The target is a DUF2007 domain-containing protein, or possibly one domain of it: MNSKYTRIFSGSFILAQTIENQLKEIGIIPVIKDDSESGRLAGFGSAIQGNQEIYVHADELATAQSIVQKVIGY

The starting binder is an antibody Fv, numbered sequentially along each chain: VH: QVQLQESGPGLVKPSQTLSLTCSFSGFSVKNNNNIVGWIRQPSGKGLEWLAYIGVFGSTSYNPSLKSRLTISKDTSKNQVSLKITSVTAADTAVYFCAREKYVSFAYWGQGTLVTVSS VL: DIQMTQSTSSLSASVGDRVTITCRASQRVGKLLAWYQQKPGKAVKLLIPYASKLLSGVPSRFSGSGSGTDYTLTISSLQQEDFATYFCQQNSSLPLTFGQGTKLEIK

In silico complex, binder last:
Amino acid sequence: MNSKYTRIFSGSFILAQTIENQLKEIGIIPVIKDDSESGRLAGFGSAIQGNQEIYVHADELATAQSIVQKVIGY
Amino acid sequence: QVQLQESGPGLVKPSQTLSLTCSFSGFSVKNNNNIVGWIRQPSGKGLEWLAYIGVFGSTSYNPSLKSRLTISKDTSKNQVSLKITSVTAADTAVYFCAREKYVSFAYWGQGTLVTVSS
Amino acid sequence: DIQMTQSTSSLSASVGDRVTITCRASQRVGKLLAWYQQKPGKAVKLLIPYASKLLSGVPSRFSGSGSGTDYTLTISSLQQEDFATYFCQQNSSLPLTFGQGTKLEIK
Repeated sequence: MNSKYTRIFSGSFILAQTIENQLKEIGIIPVIKDDSESGRLAGFGSAIQGNQEIYVHADELATAQSIVQKVIGY
Repeated sequence: QVQLQESGPGLVKPSQTLSLTCSFSGFSVKNNNNIVGWIRQPSGKGLEWLAYIGVFGSTSYNPSLKSRLTISKDTSKNQVSLKITSVTAADTAVYFCAREKYVSFAYWGQGTLVTVSS
Repeated sequence: DIQMTQSTSSLSASVGDRVTITCRASQRVGKLLAWYQQKPGKAVKLLIPYASKLLSGVPSRFSGSGSGTDYTLTISSLQQEDFATYFCQQNSSLPLTFGQGTKLEIK
């Protein structure tokens, strides 16, 4: 159910990679959105990494939010 | 493959600063995916988390030590360090460093005993 | 702070026994709970992250279960090398906290 996906992170590529890796280590498979791909498809032609957004299923939301807080340092 | 080793002074006098170093092999603290923490265990007692350091040198500390802690990393030496200021006998413990994997402390050093005594 | 309580500090058992060690969190931890084994003179070993995930290199006789606030570690057929102290730890919120430990002794 697509309405069950929630954004847990928006920020730098490196922070997003760390969060994604930790989620995958415990079997949570996030959905990653990258604005650099959208800019490239729109004809800009740059390889600039855009803002990274991470989404998880609502059933995994509380767990994933705890991981984001630990990676960010809160 | 992954190995951690604590190094510390063994004996520290009250009011001094305790300095600990964790050295690594089999991974690099330059890699932002590697979060390293410190845990201590007083004799015959449980484990107490102290701090960790990770992405962009971000740090988190156990508030129970009231800002006496400083964790830092030296990527050129592949080391993580912990300082505890104004030590007392309550800081006597075995000190462990550990690396996170699986959102848990997956790799631990053997520990180093630090005794705070006059 | 989340308090982790292991209601049993010491447990006596024989080789071959089924052993269950319990851990209760003072609030929900979202399965961000790990089990560790500690033997004197040895490095602490991670057994079970994420409440129930079995790691490569951990014997299949070890299993974890639970959700919310109540978690268990089970050893289905105790072996000589399993006599140790077992700690749970929550990874859900800072400060990270451990249970006080359950020492498993030879009966």

The site is mostly helical and draws on two stretches of the target, Ile14 to Ile28 and Ala62 to Gly73. It mixes hydrophobic residues, such as Leu15, Ile26 and Ile67, with polar ones and the charged Glu25 and Lys70. None of these binders has been made or assayed, so every structure and outcome is computed.

Problem: Heavy-chain Asn33, in CDR-H1, hydrogen-bonds to target Thr18 and Asn21. What does N33G do?

Solution: The substitution is predicted to be damaging. The design cannot be placed reliably on the target, but glycine has no side chain to make those bonds and may also loosen the loop.

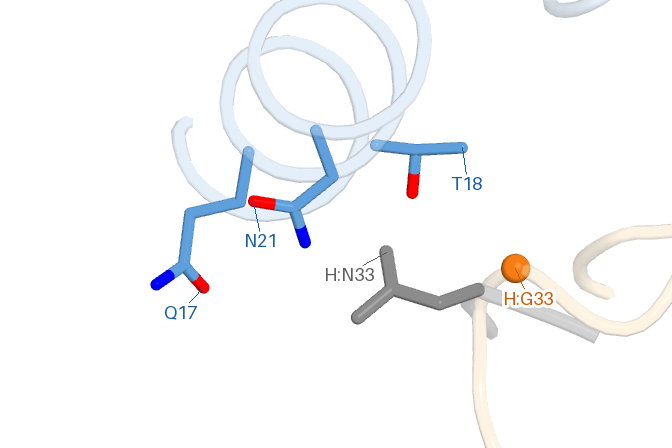
Heavy-chain N33G near target Gln17, Thr18 and Asn21, with the old residue gray, the new one orange and the target's residues blue. Throughout, dashed lines are the polar contacts of just the one model drawn; the text follows the consensus of the predictions, so the two can differ.

Problem: Heavy-chain Ser58, in CDR-H2, grazes target Val71. How does S58N fare?

Solution: It is predicted to be tolerated, with no clear gain, so the starting design stays. Asn58 brushes target Lys70 through Gly73, contacts that are probably too light to matter.

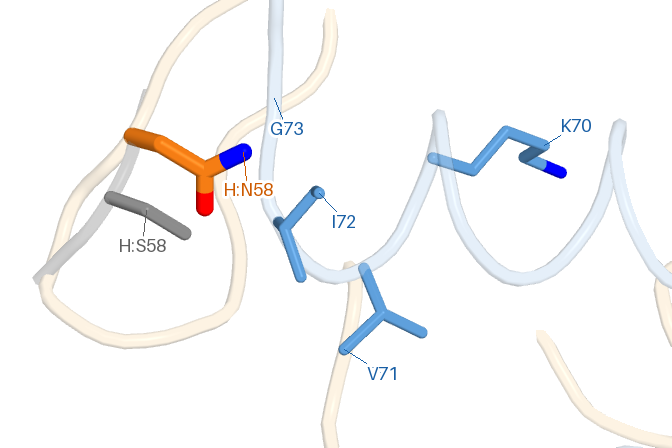
Heavy-chain S58N with target Lys70, Val71, Ile72 and Gly73.

Problem: Heavy-chain Tyr52, in CDR-H2, lies against target Lys70 and hydrogen-bonds to its backbone. What happens with Y52F?

Solution: This design is predicted to bind less well, and its position on the target is uncertain. Phenylalanine lacks only the hydroxyl, which points to the lost hydrogen bond as the cause.

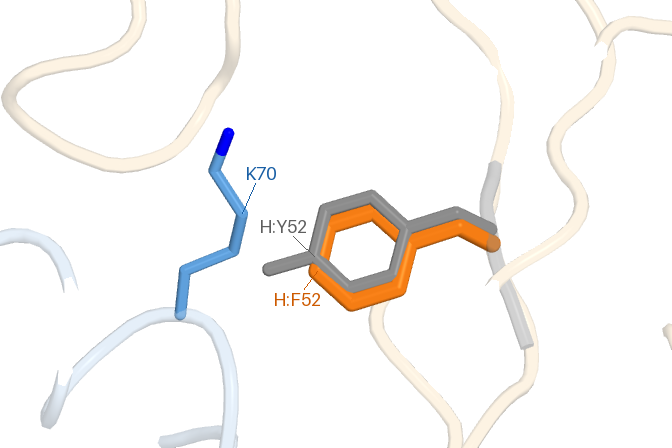
Heavy-chain Y52F with target Lys70.

Problem: Light-chain Leu96, in CDR-L3, only just reaches target Lys70. What follows from L96D?

Solution: The predicted effect is neutral, and leucine stays. Asp96 forms a salt bridge with target Lys70, and heavy-chain Glu100 gains a hydrogen bond to target Gln22. The cost of stripping water from the new charge may cancel these gains.

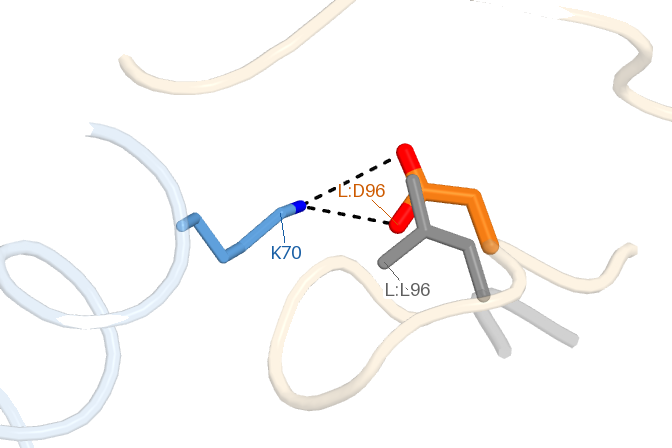
Light-chain L96D with target Lys70.

Problem: Light-chain Leu94, also in CDR-L3, has no consistent contact with the target. Does L94Q change anything?

Solution: Glutamine is predicted to be tolerated, but it is not kept. It skims target Tyr74, presumably too lightly to contribute.

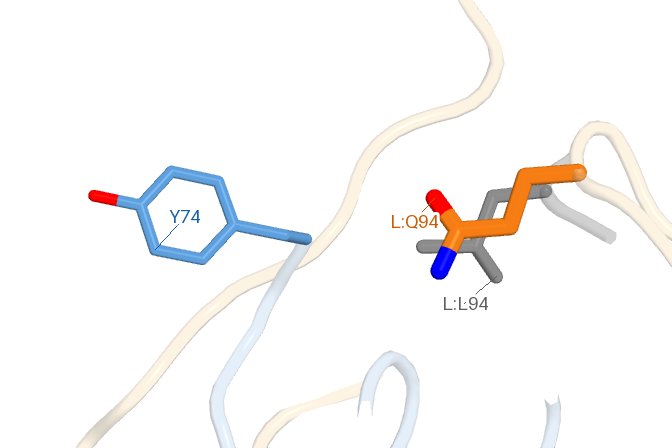
Light-chain L94Q with target Tyr74.

Problem: Heavy-chain Val103, in CDR-H3, nestles against target Gln22, Ile26 and Ile67. What is the effect of V103L?

Solution: Leucine is predicted to be damaging. No dependable binding geometry emerges, but a longer, differently branched side chain may fit poorly where the two target stretches meet.

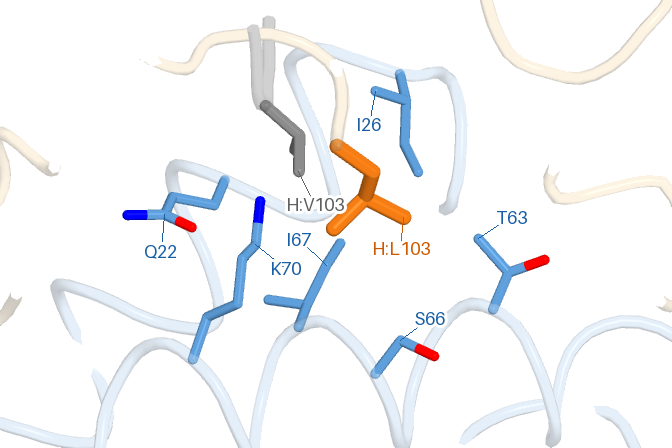
Heavy-chain V103L among target residues including Gln22, Ile26 and Ile67.

Problem: Light-chain Ser92, in CDR-L3, hydrogen-bonds through its backbone to target Ser66. How does S92D do?

Solution: The prediction is that it is damaging. There is no trustworthy model of the contacts, though a charged side chain may be costly to bury against this part of the helix.

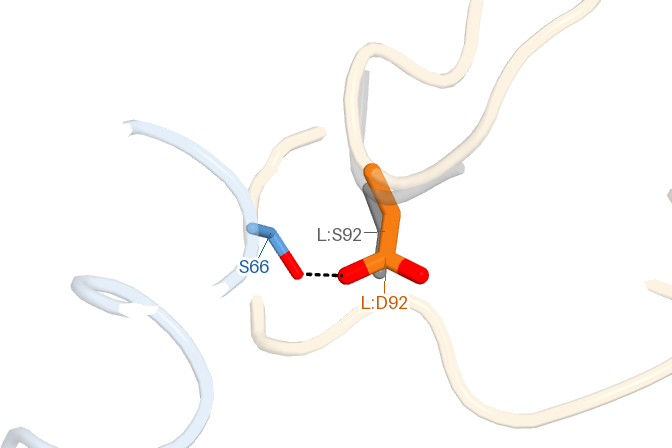
Light-chain S92D with target Ser66.

Problem: What about S92F at the same light-chain serine, with its backbone bond to target Ser66?

Solution: Phenylalanine is predicted to be advantageous, and this becomes the best design so far. The backbone bond survives, while the ring settles against target Ala62 and Ser66. These small residues probably leave a patch of helix that an aromatic ring can cover and a carboxylate does not suit.

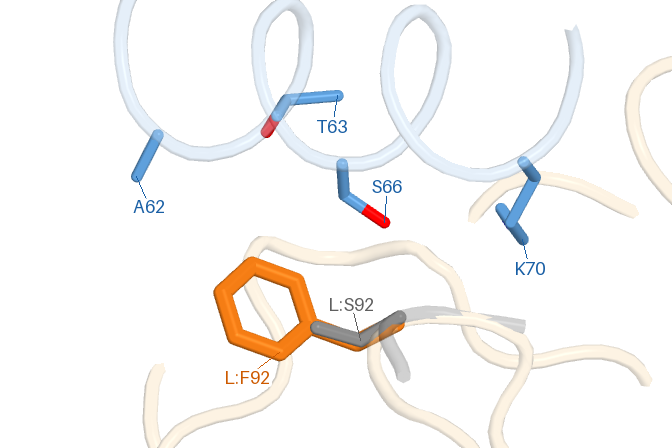
Light-chain S92F with target Ala62, Thr63, Ser66 and Lys70.

Problem: Heavy-chain Ser60, in CDR-H2, makes no lasting target contact. What does S60Y do in the S92F design?

Solution: It is predicted to make little difference and is left out. Tyr60 reaches target Tyr74 and heavy-chain Glu100 pairs with target Lys70, but heavy-chain Val55 loses target Leu15 and light-chain Asn91 loses a backbone bond to Lys70. The gains and losses may offset each other.

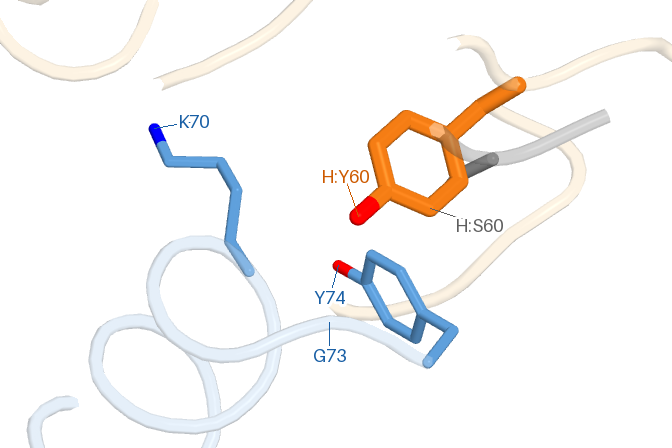
Heavy-chain S60Y with target Lys70, Gly73 and Tyr74.

Problem: Light-chain Leu94 still has no stable partner on the target. What comes of L94P?

Solution: This substitution is predicted to be advantageous and joins S92F in the best design so far. Pro94 does not engage the target either, so direct contact cannot explain the result. Target Lys70 trades its hydrogen bonds with light-chain Asn91 for a salt bridge with heavy-chain Glu100. A similar shift accompanies S60Y without benefit, so proline may instead help by stiffening CDR-L3.

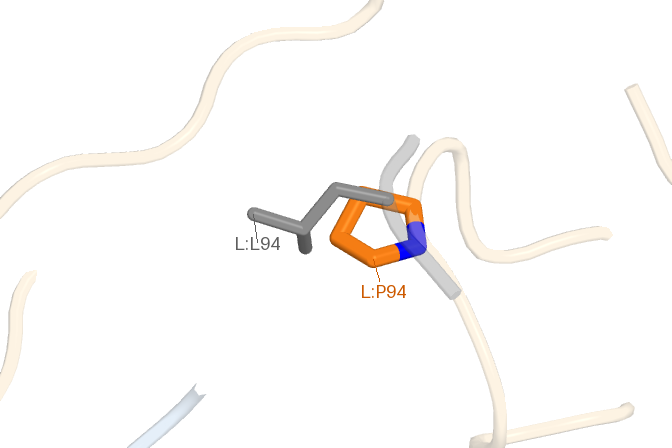
Light-chain L94P, with no target residue near enough to draw.

Problem: Heavy-chain Tyr102, in CDR-H3, rests on target Glu25 and bonds to it through its own backbone. How does Y102A fare?

Solution: Alanine is predicted to be severely damaging. The backbone bond remains but the packing disappears, suggesting that the large ring supplies much of this position's value.

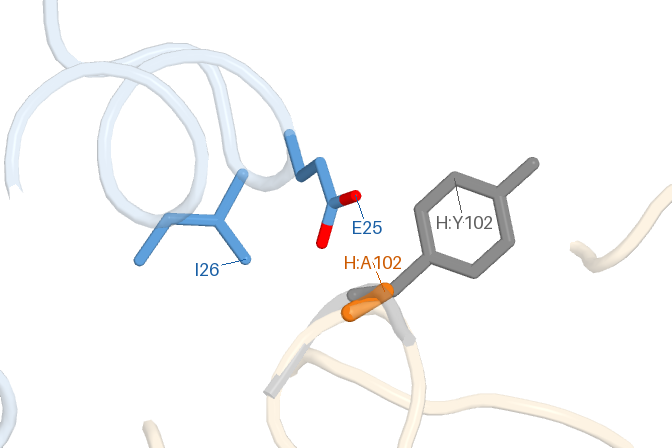
Heavy-chain Y102A with target Glu25 and Ile26.

Problem: In the best design so far, heavy-chain Val103 touches target Ile26 and Ile67. What does V103P do?

Solution: It is predicted to be highly damaging. Pro103 retains only Ile26. Heavy-chain Tyr102 picks up target Gln22 and Ile67 but loses its backbone bond to Glu25, and packing around target Lys70 thins. Proline probably distorts the loop and, like leucine, seems a poor match for the space valine fills.

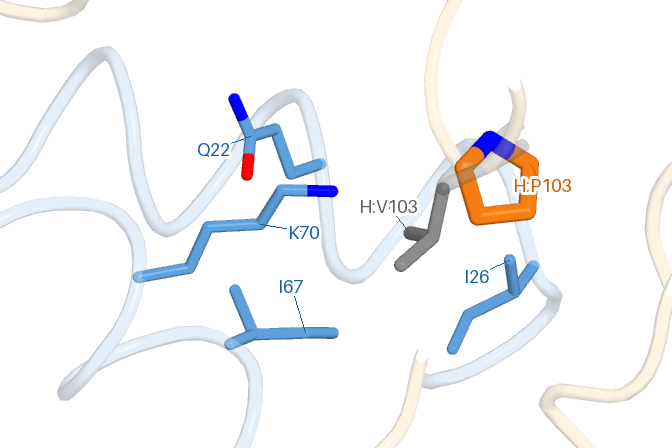
Heavy-chain V103P with target Gln22, Ile26, Ile67 and Lys70.

Problem: Heavy-chain Asn33 now hydrogen-bonds to target Thr18 alone. What happens with N33H?

Solution: Histidine is predicted to be tolerated, with no advantage, so asparagine stays. His33 lies against target Gln17 and Thr18 and hydrogen-bonds to both. Taken with the glycine result, this suggests that a polar side chain reaching Thr18 is useful and that further contact adds little.

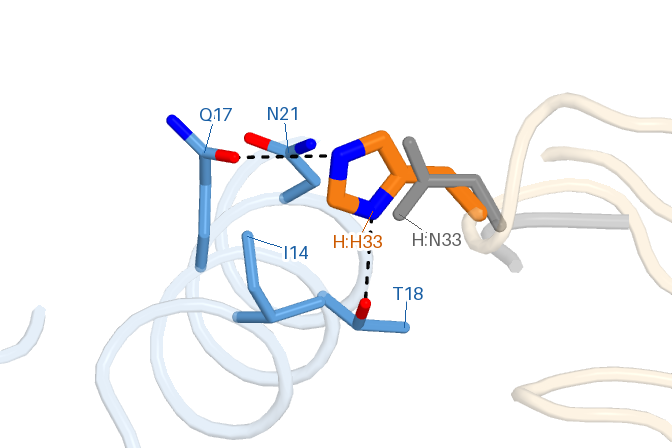
Heavy-chain N33H with target Ile14, Gln17, Thr18 and Asn21.

Problem: With light-chain S92F + L94P in place, heavy-chain Ser58 lightly contacts target Val71 and Gly73. How does S58N fare in this setting?

Solution: Here it is predicted to be advantageous, and it is carried forward. Asn58 hydrogen-bonds to the backbone of target Lys70 and sits against Gly73, while light-chain Asn91 regains a bond to Lys70. The same substitution is neutral in the starting design, so the light-chain changes may position the target where the longer amide can bond to it.

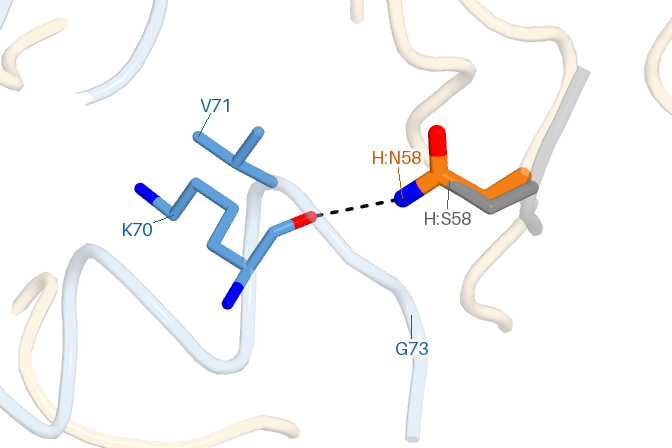
Heavy-chain S58N with target Lys70, Val71 and Gly73.

Problem: Heavy-chain Glu100, in CDR-H3, forms a salt bridge with target Lys70. What is the effect of E100W?

Solution: Tryptophan is predicted to be very damaging, and the design has no reliable placement on the target. The substitution removes the lysine's charge partner and probably crowds the space around it.

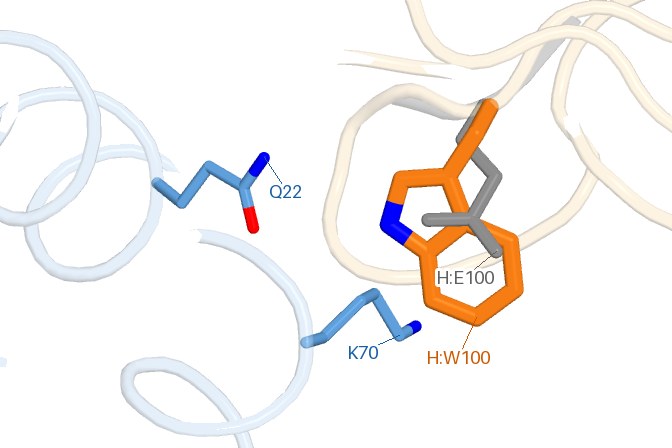
Heavy-chain E100W, laid onto the earlier design's pose, with target Gln22 and Lys70.

Problem: Heavy-chain Tyr52 now leans on target Lys70 without its earlier hydrogen bond. What does Y52K do?

Solution: The predicted effect is strongly damaging. Lys52 contacts target Tyr74 instead, and target Lys70 loses its contacts with heavy-chain Ile35, Asn58 and Glu100, though it gains a bond to the backbone of light-chain Asn91. Removing the ring and placing a positive charge near another probably both disrupt this cluster.

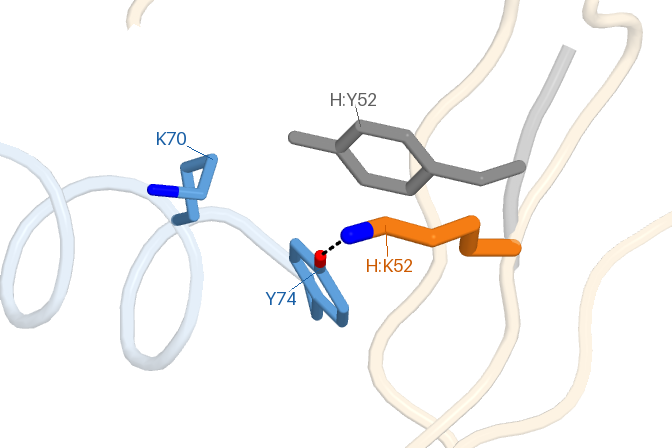
Heavy-chain Y52K with target Lys70 and Tyr74.

The best design overall combines light-chain S92F + L94P with heavy-chain S58N. It is predicted to bind far better than the starting design, although confidence in its modelled interface is only moderate.

Its sequence is: VH: QVQLQESGPGLVKPSQTLSLTCSFSGFSVKNNNNIVGWIRQPSGKGLEWLAYIGVFGNTSYNPSLKSRLTISKDTSKNQVSLKITSVTAADTAVYFCAREKYVSFAYWGQGTLVTVSS VL: DIQMTQSTSSLSASVGDRVTITCRASQRVGKLLAWYQQKPGKAVKLLIPYASKLLSGVPSRFSGSGSGTDYTLTISSLQQEDFATYFCQQNFSPPLTFGQGTKLEIK

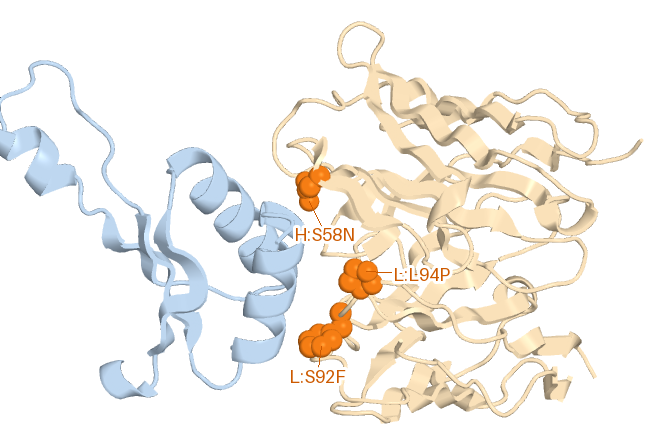
The whole final complex, with the target pale blue, the binder pale orange and the side chains that differ from the start as orange spheres.

The predictions favor a binder that surrounds target Lys70. Heavy-chain Glu100 supplies the opposite charge, Tyr52 and Ile35 flank the lysine, and light-chain Asn91 adds a hydrogen bond. Heavy-chain Asn58 bonds to the lysine's backbone, a benefit seen only with the two light-chain substitutions present.

Elsewhere on the heavy chain, they favor a compact valine at 103 against target Ile26 and Ile67, a tyrosine ring at 102 over target Glu25, and a hydrogen-bonding side chain at 33. On the light chain, they favor an aromatic ring at 92 over target Ala62 and Ser66, and proline at 94, which seems to act indirectly. Heavy-chain Phe56 covers target Ile14, Leu15 and Thr18, light-chain Gly30 and Leu32 meet target Thr63, and light-chain Tyr50 meets target Ile26, though no design varies these positions.

The changes to avoid, by the same predictions, are bulk in place of heavy-chain Glu100, phenylalanine or lysine at heavy-chain 52, leucine or proline at heavy-chain 103, trimming the side chain at heavy-chain 33 or 102, and aspartate at light-chain 92. New contacts alone are not enough: neither a salt bridge from light-chain 96 nor a ring reaching target Tyr74 improves predicted binding.